The starting design is an antibody Fv set against a 50S ribosomal protein L7Ae-like protein from Bacillota. Its structures and binding effects are all computed, so experiments might tell a different story.

Target: MPHRLDKSQKVVGAKQTLKAIEAGEAELVYLAQNADEHVTGPIRRECEANGIDIVEVETMTELGKACSIEVGAAVATVIKPTFS

Starting design: VH: QVQLVQSGAEVKKPGASVKVSCKASGYTFDVNIDSWVRQAPGQGIEWMGWIANDIPLSNYAQKVQGRVTMTTDRSTSTAYMDLRSLRSDDTAVYYCARLIIRRGRRGSPNYSKHVWGQGTTVTVSS VL: DVVMTQSPLSLPVTLGQPASISCRSSQSLLFRYGDTRLNWFQQRPGQSPRRLIYKVSNRASGVPDRFSGSGSGTDFTLKISRVEAEDVGFYYCMQTTKLPYTFGGGTKVEIK

Co-folded model of the target and the binder:
Amino acid sequence: MPHRLDKSQKVVGAKQTLKAIEAGEAELVYLAQNADEHVTGPIRRECEANGIDIVEVETMTELGKACSIEVGAAVATVIKPTFS
Amino acid sequence: QVQLVQSGAEVKKPGASVKVSCKASGYTFDVNIDSWVRQAPGQGIEWMGWIANDIPLSNYAQKVQGRVTMTTDRSTSTAYMDLRSLRSDDTAVYYCARLIIRRGRRGSPNYSKHVWGQGTTVTVSS
Amino acid sequence: DVVMTQSPLSLPVTLGQPASISCRSSQSLLFRYGDTRLNWFQQRPGQSPRRLIYKVSNRASGVPDRFSGSGSGTDFTLKISRVEAEDVGFYYCMQTTKLPYTFGGGTKVEIK
Repeated sequence: MPHRLDKSQKVVGAKQTLKAIEAGEAELVYLAQNADEHVTGPIRRECEANGIDIVEVETMTELGKACSIEVGAAVATVIKPTFS
Repeated sequence: QVQLVQSGAEVKKPGASVKVSCKASGYTFDVNIDSWVRQAPGQGIEWMGWIANDIPLSNYAQKVQGRVTMTTDRSTSTAYMDLRSLRSDDTAVYYCARLIIRRGRRGSPNYSKHVWGQGTTVTVSS
Repeated sequence: DVVMTQSPLSLPVTLGQPASISCRSSQSLLFRYGDTRLNWFQQRPGQSPRRLIYKVSNRASGVPDRFSGSGSGTDFTLKISRVEAEDVGFYYCMQTTKLPYTFGGGTKVEIK
């Protein structure tokens, strides 16, 4: 089989992001600045504790659109490629 | 080591457009955010915006909103900044830079190697 | 927008002596659950800027240990323990904690 892991994969949402962080799979986290801090705060804390970069996005609407979602997104996370 | 190499100097008239390129050296699989800033003669540095290379997402400074388009081409590791409707106060040195700290374990650049391009002088004069 | 105010605007120094540059933000850069992303950049004459400090106090790779950063909230400082001739140029603070990202106005360091 040809390698299919040269492209990044993404998860959307706080629960999926926390799972990815805990599994050591998160490479980069996008967070919407207008999202509820009760949703984004724990994710910021986990990213800092695990050395994961955060990119601020102005609105949930923009982040949702960038992820091809009709609703807004508070968080989206790039998953590290798996090769071994 | 990652280096950012920008296109050459441009001289433009008011009302024209300019498109500056920024090519990253080497191969990379990492997700990146490319920022653009500018520095007018004798002045400080102004952030213009950034663009992600993995999703269609960008953020532009309000001062240039509506006149700027930033794009990326992952196949050539090149970012572009297109500034339209140029005015004399757009005269500046334009830099691409990787300003957000990137941390990765495999295949990622060194965290402390957040680099700036060499700059592209754009002169807008009538 | 977060306004970043640097002082002094011009800093003449004697070789071998310490130097200190202040950067103040108009809003707290302290996040409840995250790092303060306050950066310092050096721009030598005729060159593009380079990063010296990230996350308030972390030196970038290849930056001499005579450079240090400190501060929290709204008040931040860059110190050079012993100025060398190669340290001439402009220094900028920059925050990437809140959009839009903003730079301080710059501090010119020059030898007396």

Numbering is sequential along each chain, and binder residues are marked VH or VL. CDR-H1 and CDR-H2 cover the target's strand residues Y30, V55 and V57 and reach A66 on a helix. CDR-H3 meets the acidic E27 and D53. CDR-L1 lies along the helix carrying R44 and E48, while CDR-L3 rests near Q33 and E56. Each variant is compared with the parent sequence, the best design up to that point.

## Arginine at VH 33

What happens with I to R at position 33 of VH, where isoleucine rests against the target's Y30 and V55? The calculation strongly disfavors it and finds no reliable bound arrangement. A long, charged side chain probably suits this nonpolar patch poorly.

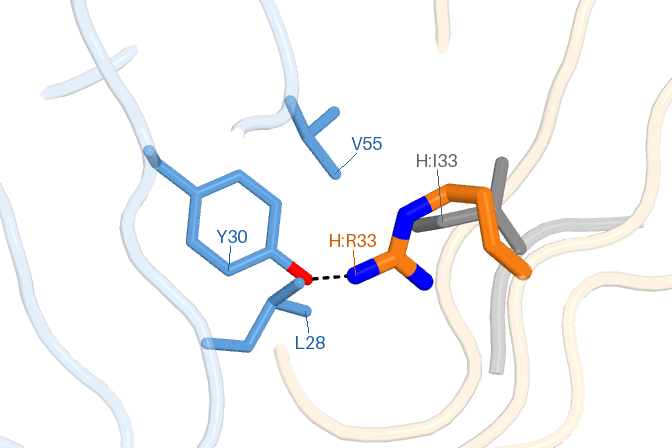
VH I to R at position 33 near target L28, Y30 and V55, with the old side chain gray, the new one orange and target residues blue. Only one of the repeated predictions is pictured each time, with dashes for its possible hydrogen bonds; only those that persist from model to model count as bonds in the text.

## Arginine at VH 54

VH D54 touches the target's K10 and Y30 and hydrogen bonds to both, using its backbone for K10. What does D to R at position 54 do? The ranking hardly moves, and the parent sequence stays. The binder shifts, and arginine meets S8 and V78 and forms a salt bridge with E27, apparently an even trade for the old bonds.

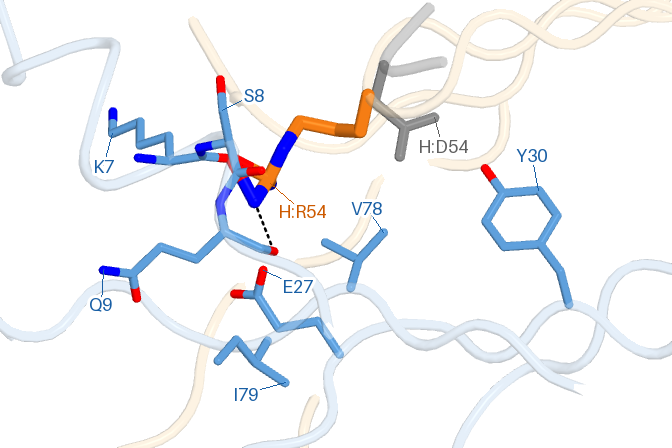
VH D to R at position 54, with target S8, E27, Y30 and V78.

## Serine at VL 55

How does K to S at position 55 of VL fare, given the lysine's salt bridge with target E48? It ranks worse. Serine makes no lasting contact, and the backbone bond from VH D54 to target K10 also disappears. Losing the charge pair is a plausible cause.

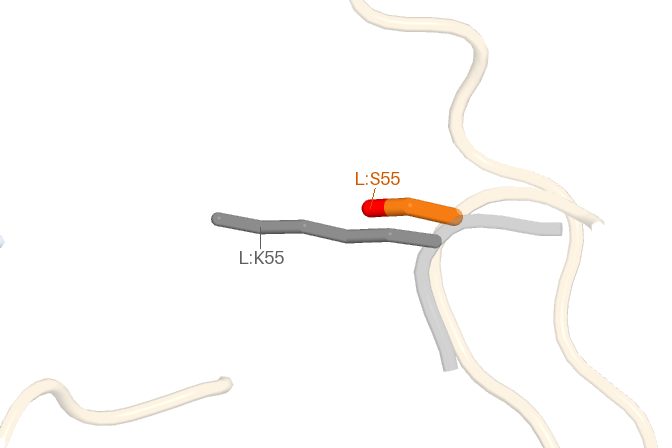
VL K to S at position 55, with the old binder laid onto the new pose and no target residue close enough to draw.

## Histidine at VH 54

What about D to H at position 54 of VH, again replacing the aspartate bonded to target K10 and Y30? This is a predicted gain and becomes the parent sequence. Histidine keeps a hydrogen bond to Y30 but lets go of K10. The binder shifts, bringing VH L99 against target D53 and VH R103 into a salt bridge with E27. Arginine drew the same residues toward the target without the Y30 bond, so histidine may succeed by allowing both.

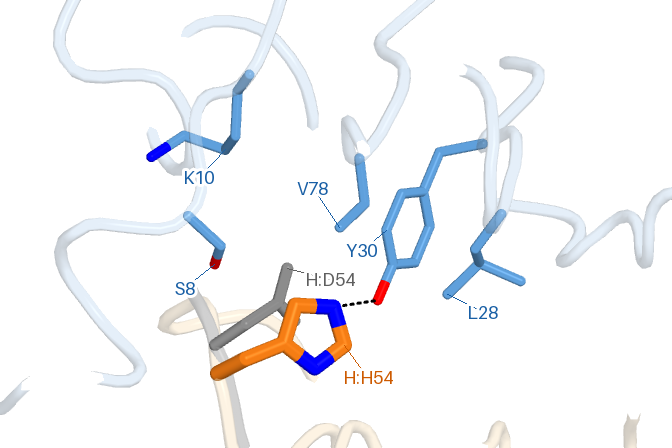
VH D to H at position 54, with target K10, L28, Y30 and V78.

## Tyrosine at VL 31

VL F31 leans on the target's R44. What does an added hydroxyl do, through F to Y at position 31? The variant comes out behind in the prediction. The ring still meets R44, but VH R103 loses target E27 and VH N110 loses its bond to A26. The local contacts do not explain these distant losses.

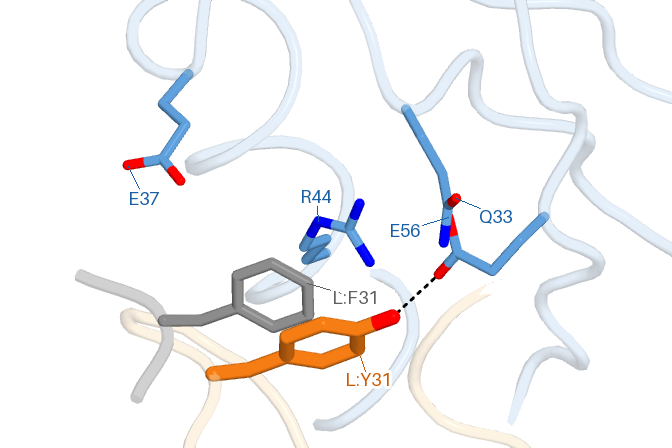
VL F to Y at position 31, with target Q33, E37, R44 and E56.

## Methionine at VH 99

Does L to M at position 99 of VH matter, where leucine lies against target D53? The prediction is essentially unchanged, so leucine stays. Methionine makes the same contact, suggesting that either nonpolar side chain can fill this space.

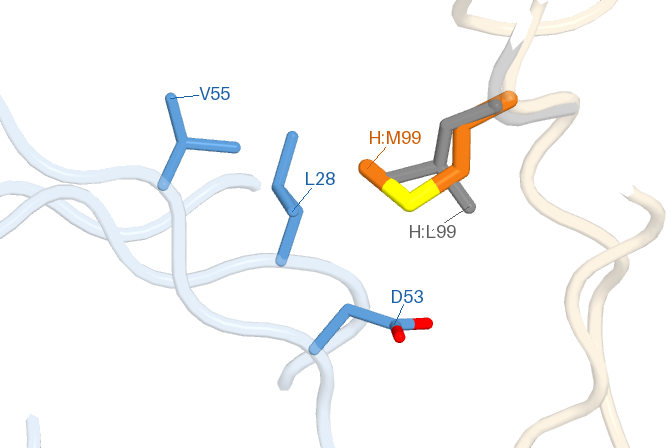
VH L to M at position 99, with target L28, D53 and V55.

## Lysine at VH 107

VH G107 only grazes the target's G24 and K80. What follows from G to K at position 107? A large predicted loss. Lysine finds no steady partner, and the binder shifts, pulling VH I33 off target Y30 and V55 and VH L57 off Y30. The loop may need glycine's small size or backbone freedom.

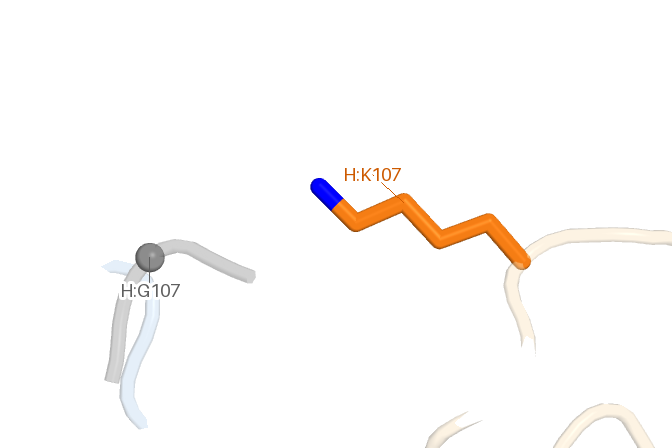
VH G to K at position 107, with the old binder laid onto the new pose and no target residue close enough to draw.

## VL 96, 98 and 99

How do T to V at position 96, K to E at position 98 and L to R at position 99 of VL act together? The threonine brushes target E56 and the lysine brushes Q33, while the leucine fits against Q33, E56, V57 and E58 and bonds to Q33 through its backbone.

The combination is disfavored by the calculation. Valine and glutamate make no steady contact, and arginine touches E58 and bonds to the E56 backbone. In the shifted pose, VH N59 loses its bond to target E58. Giving up leucine's broad contact may be costly, but the replacements cannot be judged separately.

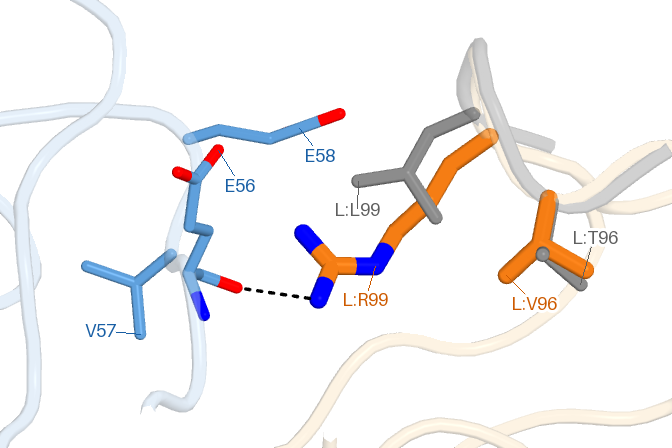
VL L to R at position 99 and T to V at position 96, with target E56, V57 and E58 and the old binder laid onto the new pose.

## Aspartate at VH 53

VH N53 has no steady contact with the target. Does N to D at position 53 make a difference? It ranks better and is carried forward. Aspartate only skims target H3, too little to explain the result, though an effect on loop shape or charge is possible.

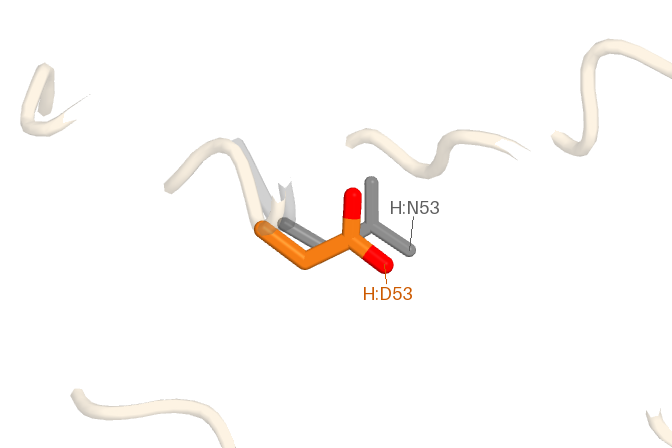
VH N to D at position 53, with no target residue close enough to draw.

## Proline at VL 35

VL D35 puts a negative charge beside target E48, and its backbone hydrogen bonds to that residue. What comes of D to P at position 35? It is predicted to destabilize the complex considerably. Proline still touches E48, but the bond is gone, the binder shifts, and VH contacts with target E27 and E58 are lost. Proline has no backbone NH to donate, which probably outweighs any relief from charge repulsion.

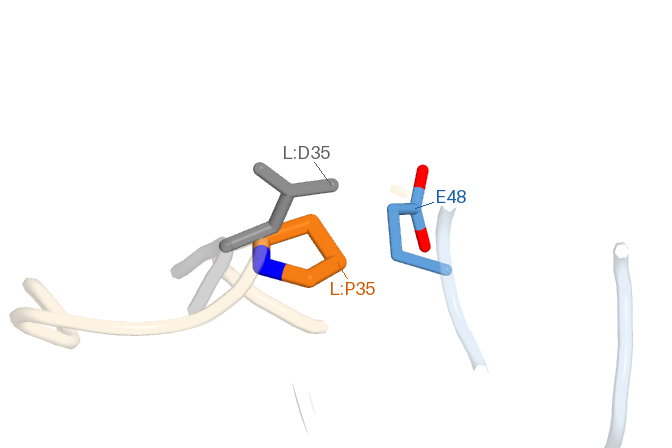
VL D to P at position 35, with target E48.

## Arginines at VH 104, VH 110 and VL 31

What if VH takes G to R at position 104 and N to R at position 110, while VL takes F to R at position 31? The glycine's backbone bonds to target E27, the asparagine bonds to K80 and the A26 backbone, and the phenylalanine lies against R44.

This variant ranks far worse. VH R110 pairs with target D53, and VL R31 pairs with E56 while sitting near the like-charged R44. VH R104 has no steady partner, and VH R103 loses target E27 and I79. The new salt bridges seem a poor exchange for the existing CDR-H3 bonds, though no single replacement can be blamed.

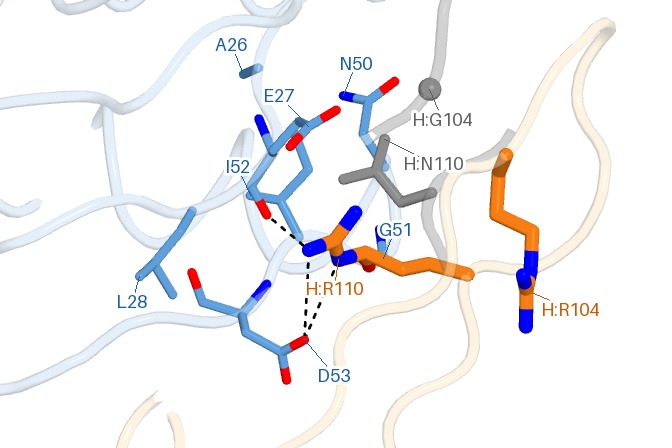
VH N to R at position 110 and G to R at position 104, with target A26, E27, I52 and D53 and the old binder laid onto the new pose.

## Phenylalanine at VL 33

VL Y33 lies along the target's E37, G41 and R45. What does Y to F at position 33 change? It comes out about level, and tyrosine stays. The ring keeps E37 and G41 while losing R45, so the hydroxyl appears to contribute little.

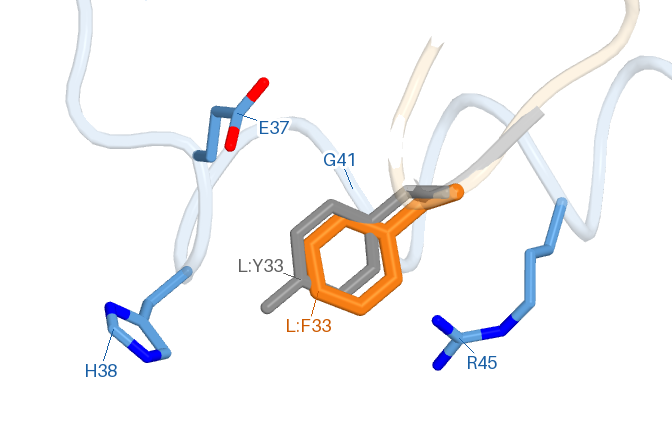
VL Y to F at position 33, with target E37, H38, G41 and R45.

## Aspartate at VH 54

VH H54 now touches target L5, shares a backbone hydrogen bond with it and also bonds to Y30. How does H to D at position 54 fare in this setting? The result is a predicted loss. Aspartate bonds to S8 and Y30 and forms a salt bridge with K10, but gives up L5. Those polar contacts seem to be worth less than histidine's fit.

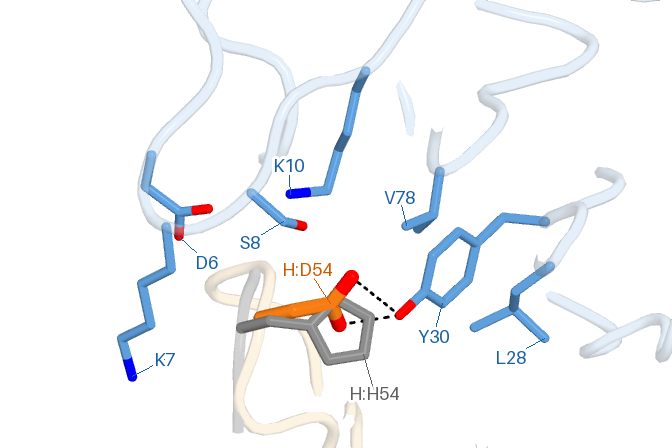
VH H to D at position 54, with target S8, K10, L28 and Y30.

## VH 53, 54 and 102

What about D to N at position 53, H to D at position 54 and R to F at position 102, all in VH? The aspartate skims target H3, the histidine holds L5 and Y30, and the arginine just reaches E27.

Together they rank worse. Asparagine has no steady partner, aspartate engages K10 and Y30, and phenylalanine's backbone bonds to target D53. The binder shifts and VH R103 loses E27. Since this variant undoes earlier predicted gains, it says little about phenylalanine alone.

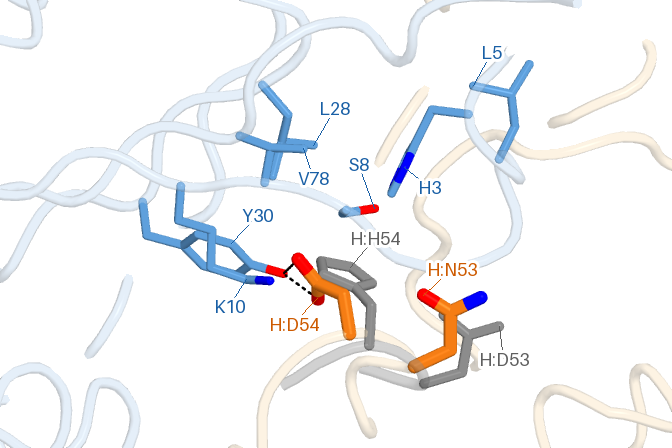
VH H to D at position 54 and D to N at position 53, with target H3, L5, K10 and Y30.

## Tyrosine at VH 102

And R to Y at position 102 of VH by itself, where arginine makes only glancing contact with target E27? It falls far behind in the prediction. Tyrosine scarcely reaches target D53, the binder shifts, and VH R103 loses contacts with E27, I79 and P81. Arginine may help position the loop, or supply useful positive charge near this acidic surface.

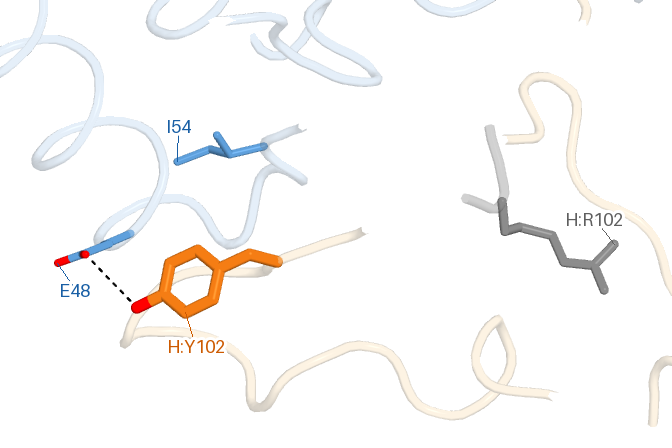
VH R to Y at position 102, with target E48 and I54 and the old binder laid onto the new pose.

## VH 31, 52 and 55

How does VH respond to V to I at position 31, A to S at position 52 and I to M at position 55? The valine now has no steady contact, the alanine brushes target Y30, and the isoleucine rests on Y30 and A66.

The calculation favors the set, which becomes the parent sequence. The new isoleucine grazes E27, L28 and V78, serine hydrogen bonds to Y30, and methionine reaches K10 while keeping Y30 and A66. VH H54 also settles against Y30, and VH L57 trades target E62 for L63. A closer fit around Y30 is the likely reason, though the credit cannot be divided.

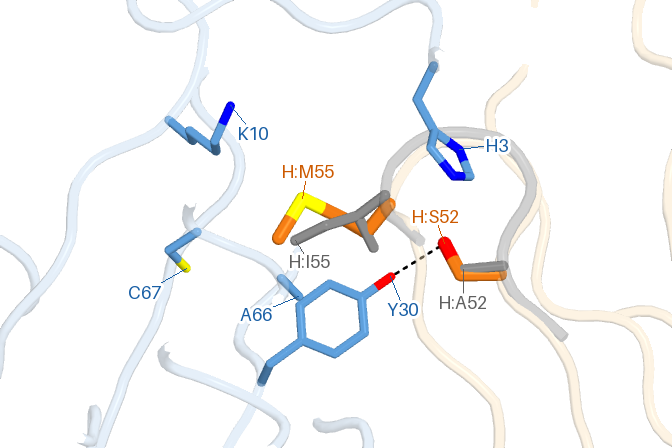
VH I to M at position 55 and A to S at position 52, with target K10, Y30 and A66.

## Serine at VL 34

VL G34 lightly touches the target's R44 and E48. What does G to S at position 34 bring? There is no clear predicted change, and glycine stays. Serine fits against R44, apparently tolerated without adding much.

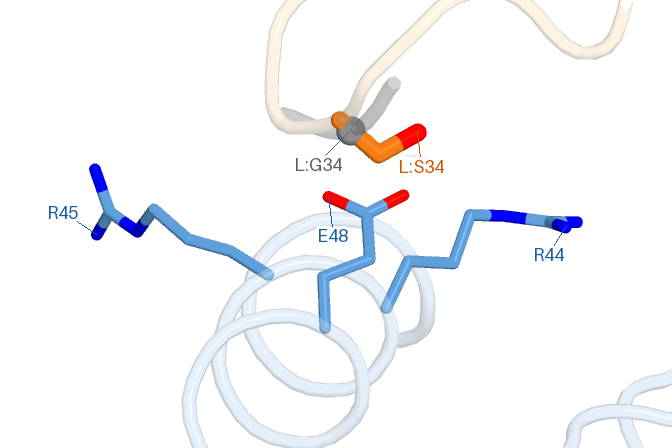
VL G to S at position 34, with target R44, R45 and E48.

## Serine at VH 110

VH N110 hydrogen bonds to target K80 and the A26 backbone. How does N to S at position 110 compare? It is disfavored by the calculation. Serine bonds to E27 instead, and is probably too short to span A26 and K80 as the amide does.

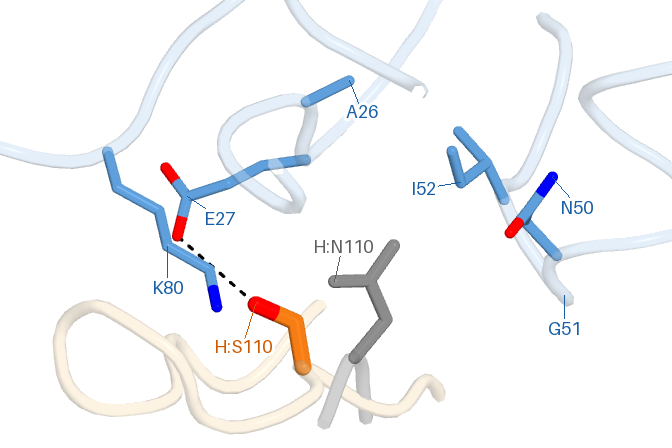
VH N to S at position 110, with target A26, E27 and K80.

## The resulting design

The best design overall carries five VH replacements: V to I at position 31, A to S at position 52, N to D at position 53, D to H at position 54 and I to M at position 55. VL is unchanged. It ranks far better than the start, and its interface is predicted with confidence.

Final design: VH: QVQLVQSGAEVKKPGASVKVSCKASGYTFDINIDSWVRQAPGQGIEWMGWISDHMPLSNYAQKVQGRVTMTTDRSTSTAYMDLRSLRSDDTAVYYCARLIIRRGRRGSPNYSKHVWGQGTTVTVSS VL: DVVMTQSPLSLPVTLGQPASISCRSSQSLLFRYGDTRLNWFQQRPGQSPRRLIYKVSNRASGVPDRFSGSGSGTDFTLKISRVEAEDVGFYYCMQTTKLPYTFGGGTKVEIK

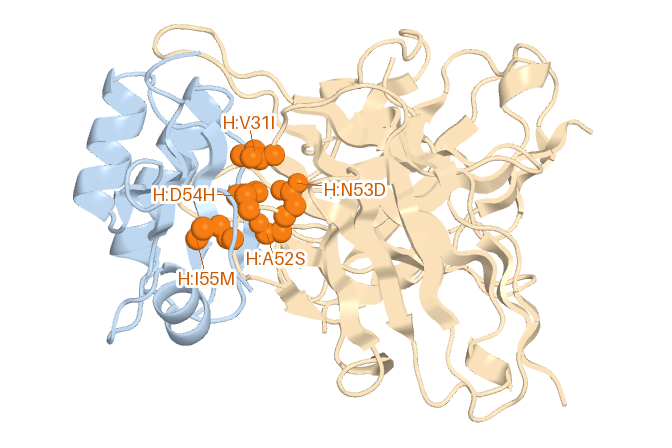
The whole final complex, with the target pale blue, the binder pale orange and side chains that differ from the start as orange spheres.

## What this target wants

The predictions favor a close fit around target Y30 and the neighboring V55, V57 and A66. VH I33, W50, M55 and L57 supply nonpolar surface, while VH S52 and H54 hydrogen bond to Y30. Histidine is the preferred residue tried at VH 54, and aspartate is favored at VH 53 for unclear reasons.

Along the target's E25 to E27 and I79 to T82, the favored design uses positive charge and well-placed hydrogen bonds: VH R103 and R106 for the glutamates, the VH G104 backbone for E27, and VH N110 for A26 and K80. On the VL side, it keeps aromatic rings at positions 31 and 33 against the helix, the D35 backbone bond to target E48, K55, and L99 against target Q33 and E56 to E58.

The predictions argue against arginine at VH 33, lysine at VH 107, tyrosine at VH 102 or VL 31, proline at VL 35, and serine at VH 110 or VL 55. They also caution against chasing salt bridges at the expense of existing contacts, or assuming that a residue with little target contact is free to change.